Reading the interface of a minibinder to a plant peptidase A1 protein

The target is a peptidase A1 domain-containing protein from Mesangiospermae, or possibly one domain of it: MRYTPLSITRQGEYFVQVTQILVEQKAAPLDTSLLRRSQSGFGGTMISTTTPYTVLEHSIYQAFTRLFTSQLSVKQQVRPVAPFSVCYNSRNFSYPHPIGPAVPRIDLVFGNRNLVWSFFGANSMVQPCPGVICLAFVDGGSRPPASIVIGAHQLQEQIIQFDLARSMLGFSPSLSFSNTNCANFNSNFTRTP

The starting binder has 63 residues: MIKRPFRVKKGRSAYFRVTTPDGKVYEGTVSSEKDTIYAIEIEPDDIILLFMATEEAVKEKRR

Modelled complex:
Amino acid sequence: MRYTPLSITRQGEYFVQVTQILVEQKAAPLDTSLLRRSQSGFGGTMISTTTPYTVLEHSIYQAFTRLFTSQLSVKQQVRPVAPFSVCYNSRNFSYPHPIGPAVPRIDLVFGNRNLVWSFFGANSMVQPCPGVICLAFVDGGSRPPASIVIGAHQLQEQIIQFDLARSMLGFSPSLSFSNTNCANFNSNFTRTP
Amino acid sequence: MIKRPFRVKKGRSAYFRVTTPDGKVYEGTVSSEKDTIYAIEIEPDDIILLFMATEEAVKEKRR
Repeated sequence: MRYTPLSITRQGEYFVQVTQILVEQKAAPLDTSLLRRSQSGFGGTMISTTTPYTVLEHSIYQAFTRLFTSQLSVKQQVRPVAPFSVCYNSRNFSYPHPIGPAVPRIDLVFGNRNLVWSFFGANSMVQPCPGVICLAFVDGGSRPPASIVIGAHQLQEQIIQFDLARSMLGFSPSLSFSNTNCANFNSNFTRTP
Repeated sequence: MIKRPFRVKKGRSAYFRVTTPDGKVYEGTVSSEKDTIYAIEIEPDDIILLFMATEEAVKEKRR
């Protein structure tokens, strides 16, 4: 488990400090003022356990996707599948276990640059329809709830710990395991203390 | 009492564990045939562990 400072707003929103986005160890050229919360409470990085996919403020989204696609210039893009803008023919990729489709690694760099949160094809790409894989990040336009809103797809395949008393977010590397199994059903459990 | 929602994607499962400051543990697993938002009830100083994956992976990790 790796840990980074976590803040929680009065509305129950989780915030962390991300300072860079790397694609294959190259930094996306971002306006760093967007990565800090403004005096109006705008910007920064939120973690949302309910948002389906990570949402990026528009200028961040453009810089990130341009860098990502530049690392895959030999792969021909296919028609986008909404809400995704960057899509490929899934047959053009190998699928090394357990990381999923072989695409550039994405790193979110925290605070003092000693800690990264890495995402590989298993939780950076999505298959919205047969034969198509897309970069599982969404353009949030000019006024998303935060400049980066880390969504549920990126939280798959790893252990996340919210330590509210110590104000720490814990996470394990996203490659700890990967499985495909038939599922079934609904077990249950919703607890009340 | 605070409700903490989380999304479980269609055909996936989630393991959750809530640990109170005095060490009591409340845990469970949910599985969904549809993209579904579940919620767990917590107190302000609880530690929340969440693992979202396939049912098989969730079962293995619960150990």

The site centres on target residues Leu155 to Ala165, where the binder's fifth strand lies backbone to backbone with the target. The binder's first strand reaches target Gly12, Tyr14 and the loop carrying Thr49 and Thr50. All structures and binding outcomes here are computed, and none is measured. Each variant makes one replacement in the incumbent, the best binder so far.

1. Is p.Lys61Phe predicted to be good or bad for binding? Very bad. Lys61, in the binder's helix, rests against target Ile159 and Phe177. Phenylalanine looks suited to those hydrophobic neighbours, yet the variant has no reliable bound arrangement, which the contacts do not explain.

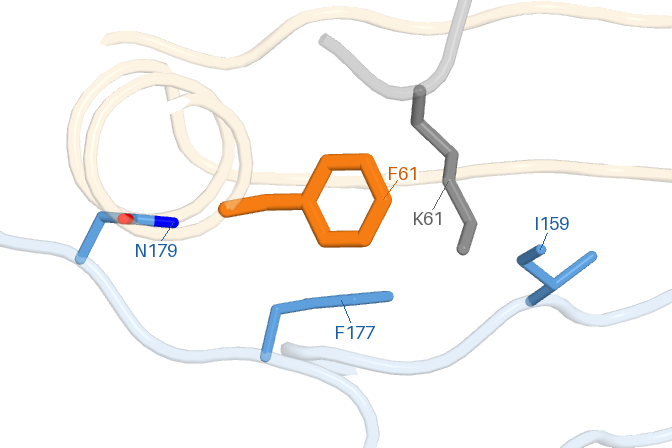
The p.Lys61Phe variant is laid onto the earlier pose, with the old side chain gray, the new one orange, and target Ile159, Phe177 and Asn179 blue. Only one of the repeated predictions is pictured each time, with dashes for its possible hydrogen bonds; the text counts only contacts that most of the models share.

2. How does p.Glu56Gln affect modelled affinity? It falls steeply. Glu56, also in the helix, makes no stable target contact, but without its charge the binder cannot be placed confidently. The cause may be indirect.

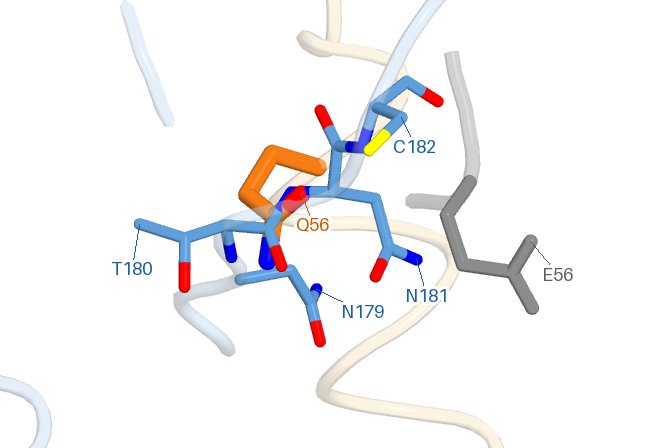
Here p.Glu56Gln is overlaid on the earlier pose near target Asn179 to Cys182.

3. Is the p.Glu33Gln variant predicted to be the better binder? No, it is far worse. Glu33 sits in a binder loop without a lasting target contact, and glutamine leaves the pose uncertain. No lost contact accounts for this.

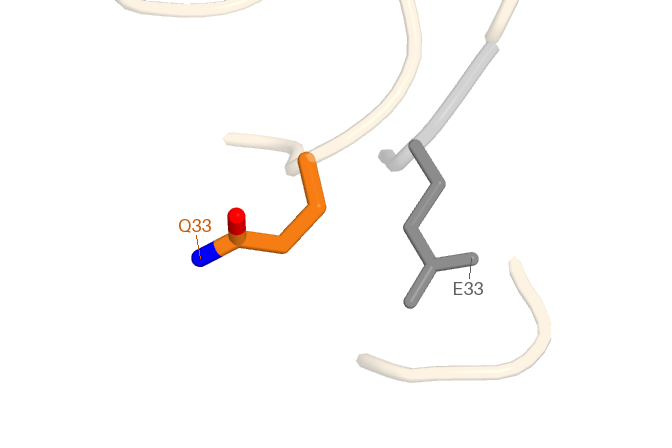
The p.Glu33Gln replacement is shown with no target residue close enough to draw.

4. Say we introduce p.Phe16Ile: is a gain, a loss or no real change expected? A large loss. Phe16, on the binder's second strand, leans on target Phe189, whereas isoleucine yields no dependable pose. A smaller, branched side chain may be unable to reproduce the ring's packing.

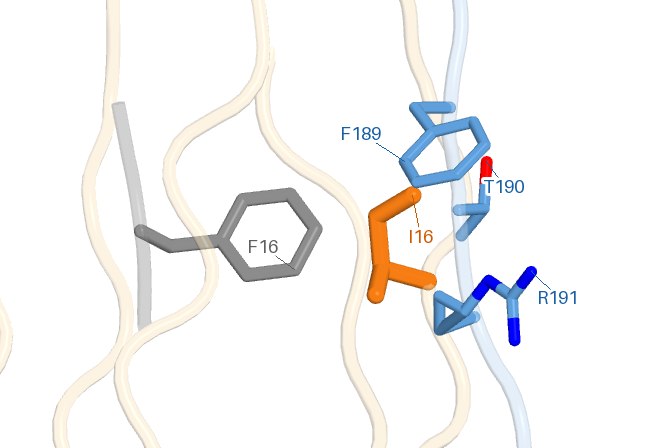
Here p.Phe16Ile is overlaid on the earlier pose beside target Phe189, Thr190 and Arg191.

5. Is p.Arg4Gly good or bad for predicted binding? Decidedly bad. From the first strand, Arg4 lies against target Gly12 and Tyr14, hydrogen bonding to the glycine's backbone and to the tyrosine. The variant has no convincing pose, plausibly because it loses that side chain and loosens the strand.

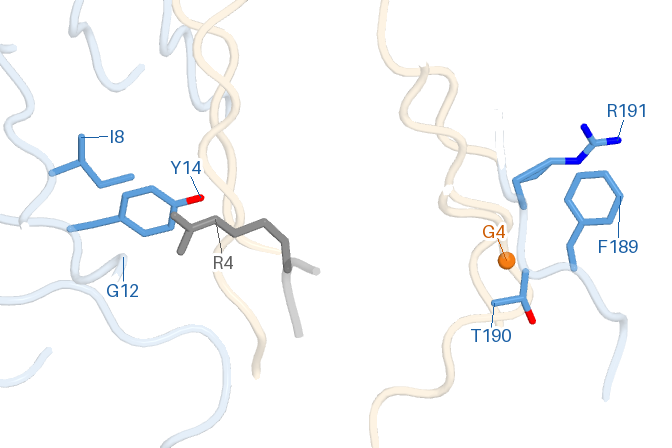
Here p.Arg4Gly is overlaid on the earlier pose near target Ile8, Gly12 and Tyr14.

6. What does p.Glu41Ile do to computed affinity? It lowers it greatly. Neither residue at this fourth-strand position holds a target contact, but the variant adopts a different pose, for reasons the contacts leave open. The starting design remains the incumbent.

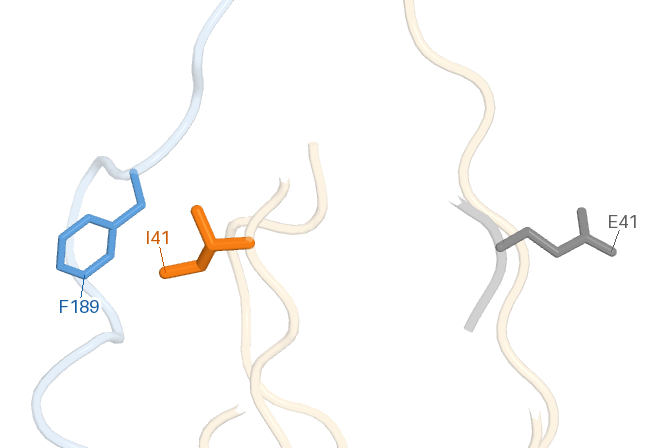
The old binder is laid onto the p.Glu41Ile pose, with target Phe189 drawn.

7. Is p.Ile42Val predicted to make a better binder? Yes, and this variant becomes the incumbent. Neither side chain at this fourth-strand position steadily touches the target, yet the pose shifts. Valine is one carbon smaller and may adjust the binder's own packing, and with it the presentation of the binding face.

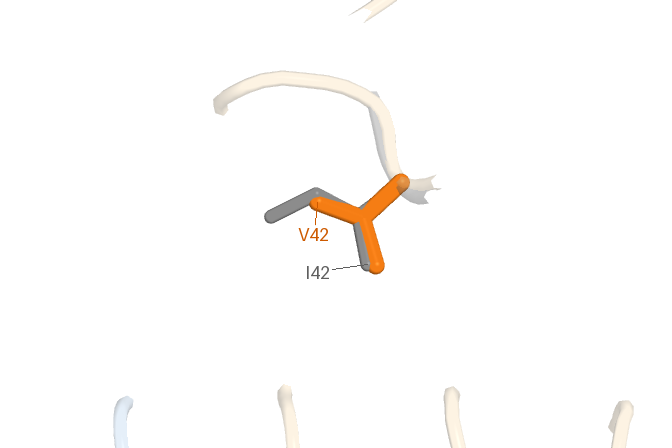
The old binder is laid onto the p.Ile42Val pose, with no target residue near enough to draw.

8. Suppose we make p.Met52Arg: does modelled binding gain, lose or hold? It loses heavily. Met52, on the fifth strand, nestles against target Leu155 and shares a backbone hydrogen bond with target Glu157. Arginine keeps neither interaction and the pose shifts, suggesting that its charge suits this hydrophobic spot poorly.

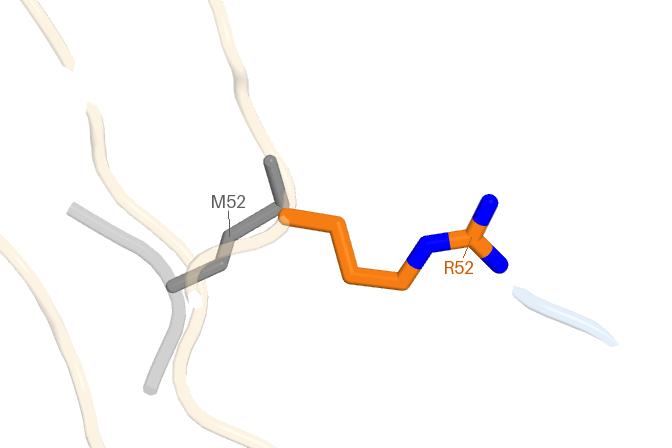
The old binder is laid onto the p.Met52Arg pose, with no target residue in drawing range.

9. Should we expect p.Asp45Arg to be good or bad for binding? Very bad. Asp45, in the loop before the fifth strand, touches target Ala165, while arginine gives no trustworthy pose. Either greater bulk or reversed charge could be responsible.

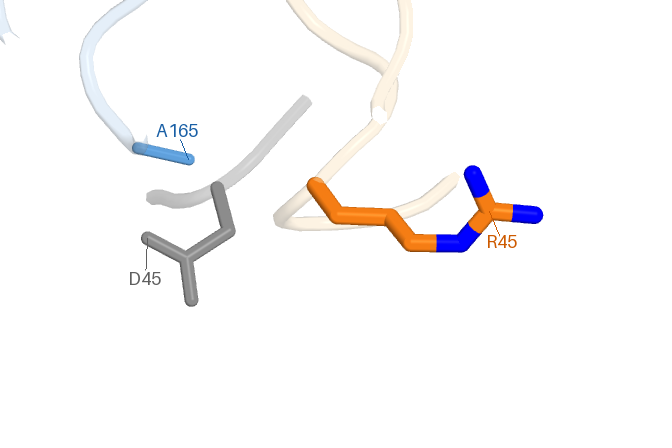
Here p.Asp45Arg is overlaid on the earlier pose beside target Ala165.

10. How does predicted affinity respond to p.Ile47Ala? It drops sharply. Ile47, on the fifth strand, lies against target Gln161 and Asp163, and with alanine the binder's placement becomes uncertain. Isoleucine probably supplies both packing surface and a preference for strand geometry.

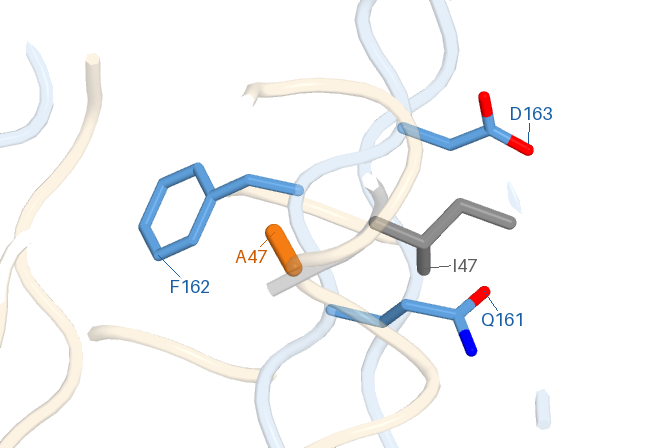
Here p.Ile47Ala is overlaid on the earlier pose beside target Gln161, Phe162 and Asp163.

11. Is the p.Pro5Ser variant predicted to beat the incumbent? No, it is comparable, so proline stays. Serine preserves this first-strand position's backbone hydrogen bond to target Thr49 but gives up the packing against Thr50. That packing appears dispensable here.

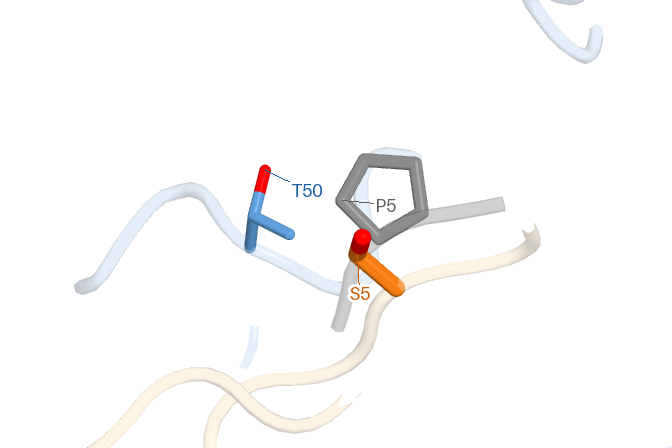
The p.Pro5Ser replacement is shown beside target Thr50.

12. Say we put p.Lys61Phe into the incumbent, which now has Val42: gain, loss or no real change in predicted binding? A gain, and it is carried forward. In this background Lys61 has no persistent target contact, whereas phenylalanine reaches from the helix to target Ile159, probably burying hydrophobic surface. The same replacement did badly with Ile42, so its effect depends on the rest of the binder.

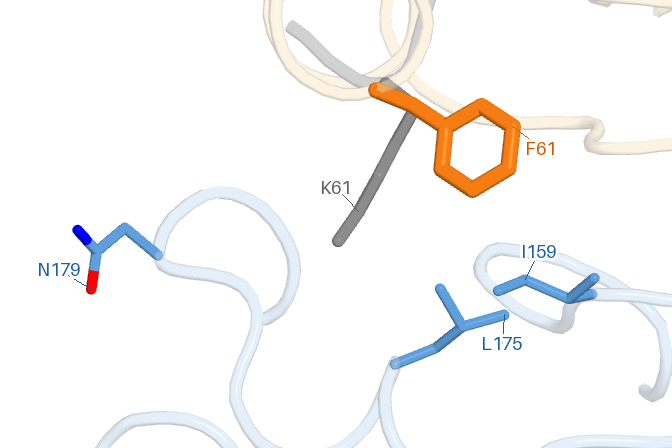
The p.Lys61Phe replacement is shown with target Ile159, Leu175 and Asn179.

13. Is p.Leu50Gly good or bad for computed binding? Severely bad. Leu50, midway along the fifth strand, touches target Thr49 and pairs its backbone with target Ile160. Glycine yields no reliable pose, perhaps because its flexibility undermines that pairing.

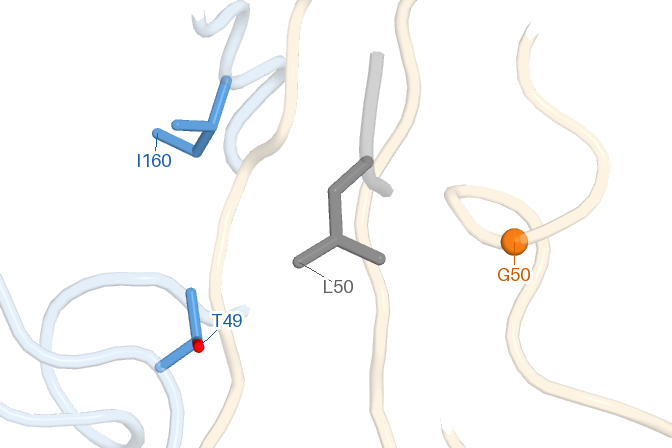
Here p.Leu50Gly is overlaid on the earlier pose with target Thr49 and Ile160.

14. What effect does p.Glu56His have on modelled affinity? None that is discernible, so glutamate stays. The pose shifts, but neither residue at this helix position steadily engages the target. The negative charge thus seems unnecessary here, and the earlier glutamine result may reflect that particular side chain or the starting background.

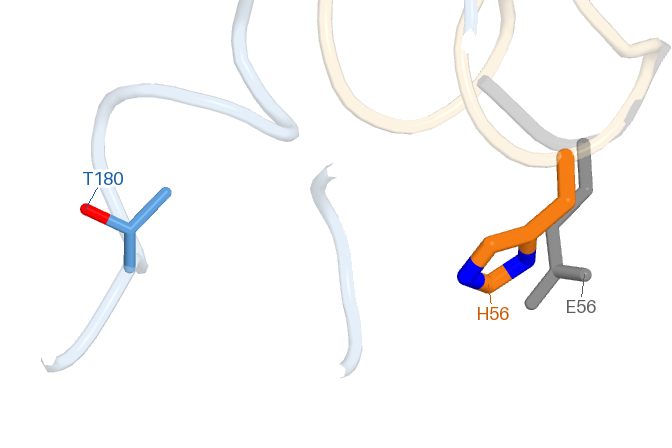
The p.Glu56His replacement is shown near target Thr180.

15. Is p.Lys9Glu predicted to give the better binder? No, the two are comparable, and lysine stays. Lys9, in a binder loop, rests on target Gln156. Glutamate keeps that contact and adds packing and a hydrogen bond with target His153. However, the pose shifts, parting binder Leu50 from target Thr49 and binder Ala53 from target Glu157, so the gains and losses may cancel.

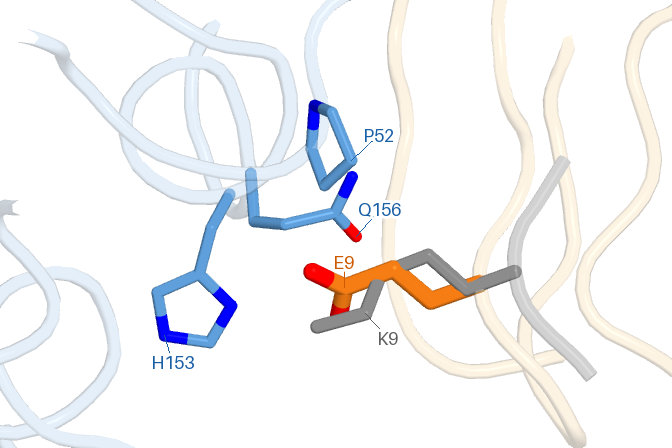
The p.Lys9Glu replacement is shown with target Pro52, His153 and Gln156.

16. If we make p.Leu50Met, is binding expected to gain, lose or hold? It holds, and leucine is retained. Methionine keeps the backbone bond to target Ile160 but loses the contact with target Thr49, while binder Ala53 leaves target Glu157. Set beside the glycine result, this suggests that supporting the strand matters more here than touching Thr49.

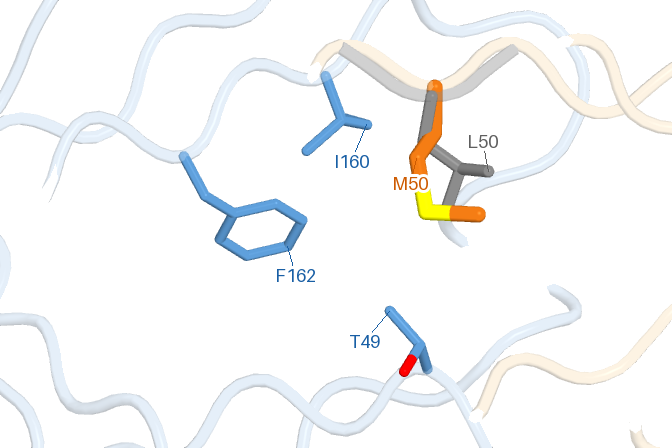
The p.Leu50Met replacement is shown with target Thr49, Ile160 and Phe162.

17. Is p.Asp46Ser predicted to be good or bad for binding? Good, and the variant becomes the incumbent. Asp46, in the loop entering the fifth strand, only grazes target Phe162, whereas serine forms a backbone hydrogen bond with the backbone of target Leu164. The smaller, uncharged residue may let the loop settle closer and extend the pairing.

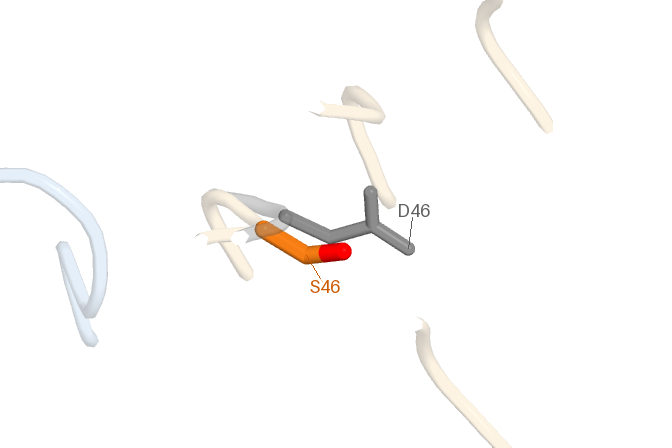
The p.Asp46Ser replacement is shown with no target residue drawn.

The best design is p.Ile42Val + p.Asp46Ser + p.Lys61Phe, predicted to bind far better than the start: MIKRPFRVKKGRSAYFRVTTPDGKVYEGTVSSEKDTIYAIEVEPDSIILLFMATEEAVKEFRR

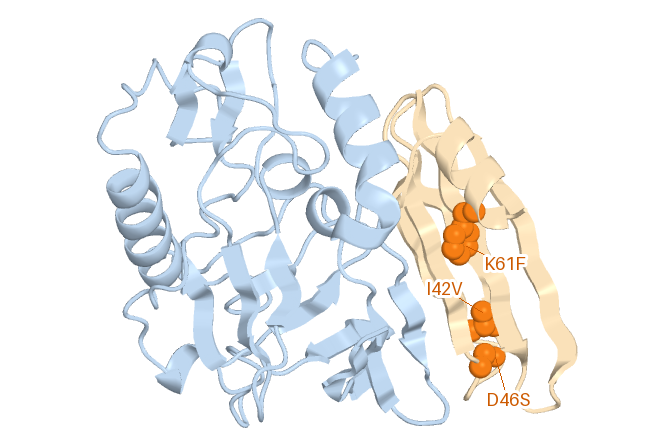
The final complex shows the target in pale blue and the binder in pale orange, with side chains that differ from the start as orange spheres.

The predictions favor a binder that pairs its backbone with the target's: binder Ser46, Ile48, Leu50 and Met52 meet target Leu164, Phe162, Ile160 and Glu157, respectively. They favor a small, neutral residue at 46, followed by substantial hydrophobic side chains from 47 to 52, with leucine or methionine acceptable at 50. Binder Phe51 and Phe61 cover target Ile159 and Phe177 in the final model, although Phe61 helps only in the background with Val42.

The binder's more polar contacts come from Arg4, at target Gly12 and Tyr14, and Arg7, at target Thr49 and Thr50. Binder Arg12 adds a salt bridge to target Glu157, though neither it nor Arg7 is tested by replacement. Binder positions 5 and 9 tolerate serine and glutamate, respectively.

The predictions disfavor glycine at binder positions 4 and 50, alanine at 47, arginine at 45 and 52, and isoleucine at 16. They also argue against treating residues without target contacts as free to change, since replacements at 33, 41 and 56 are all costly in the starting design.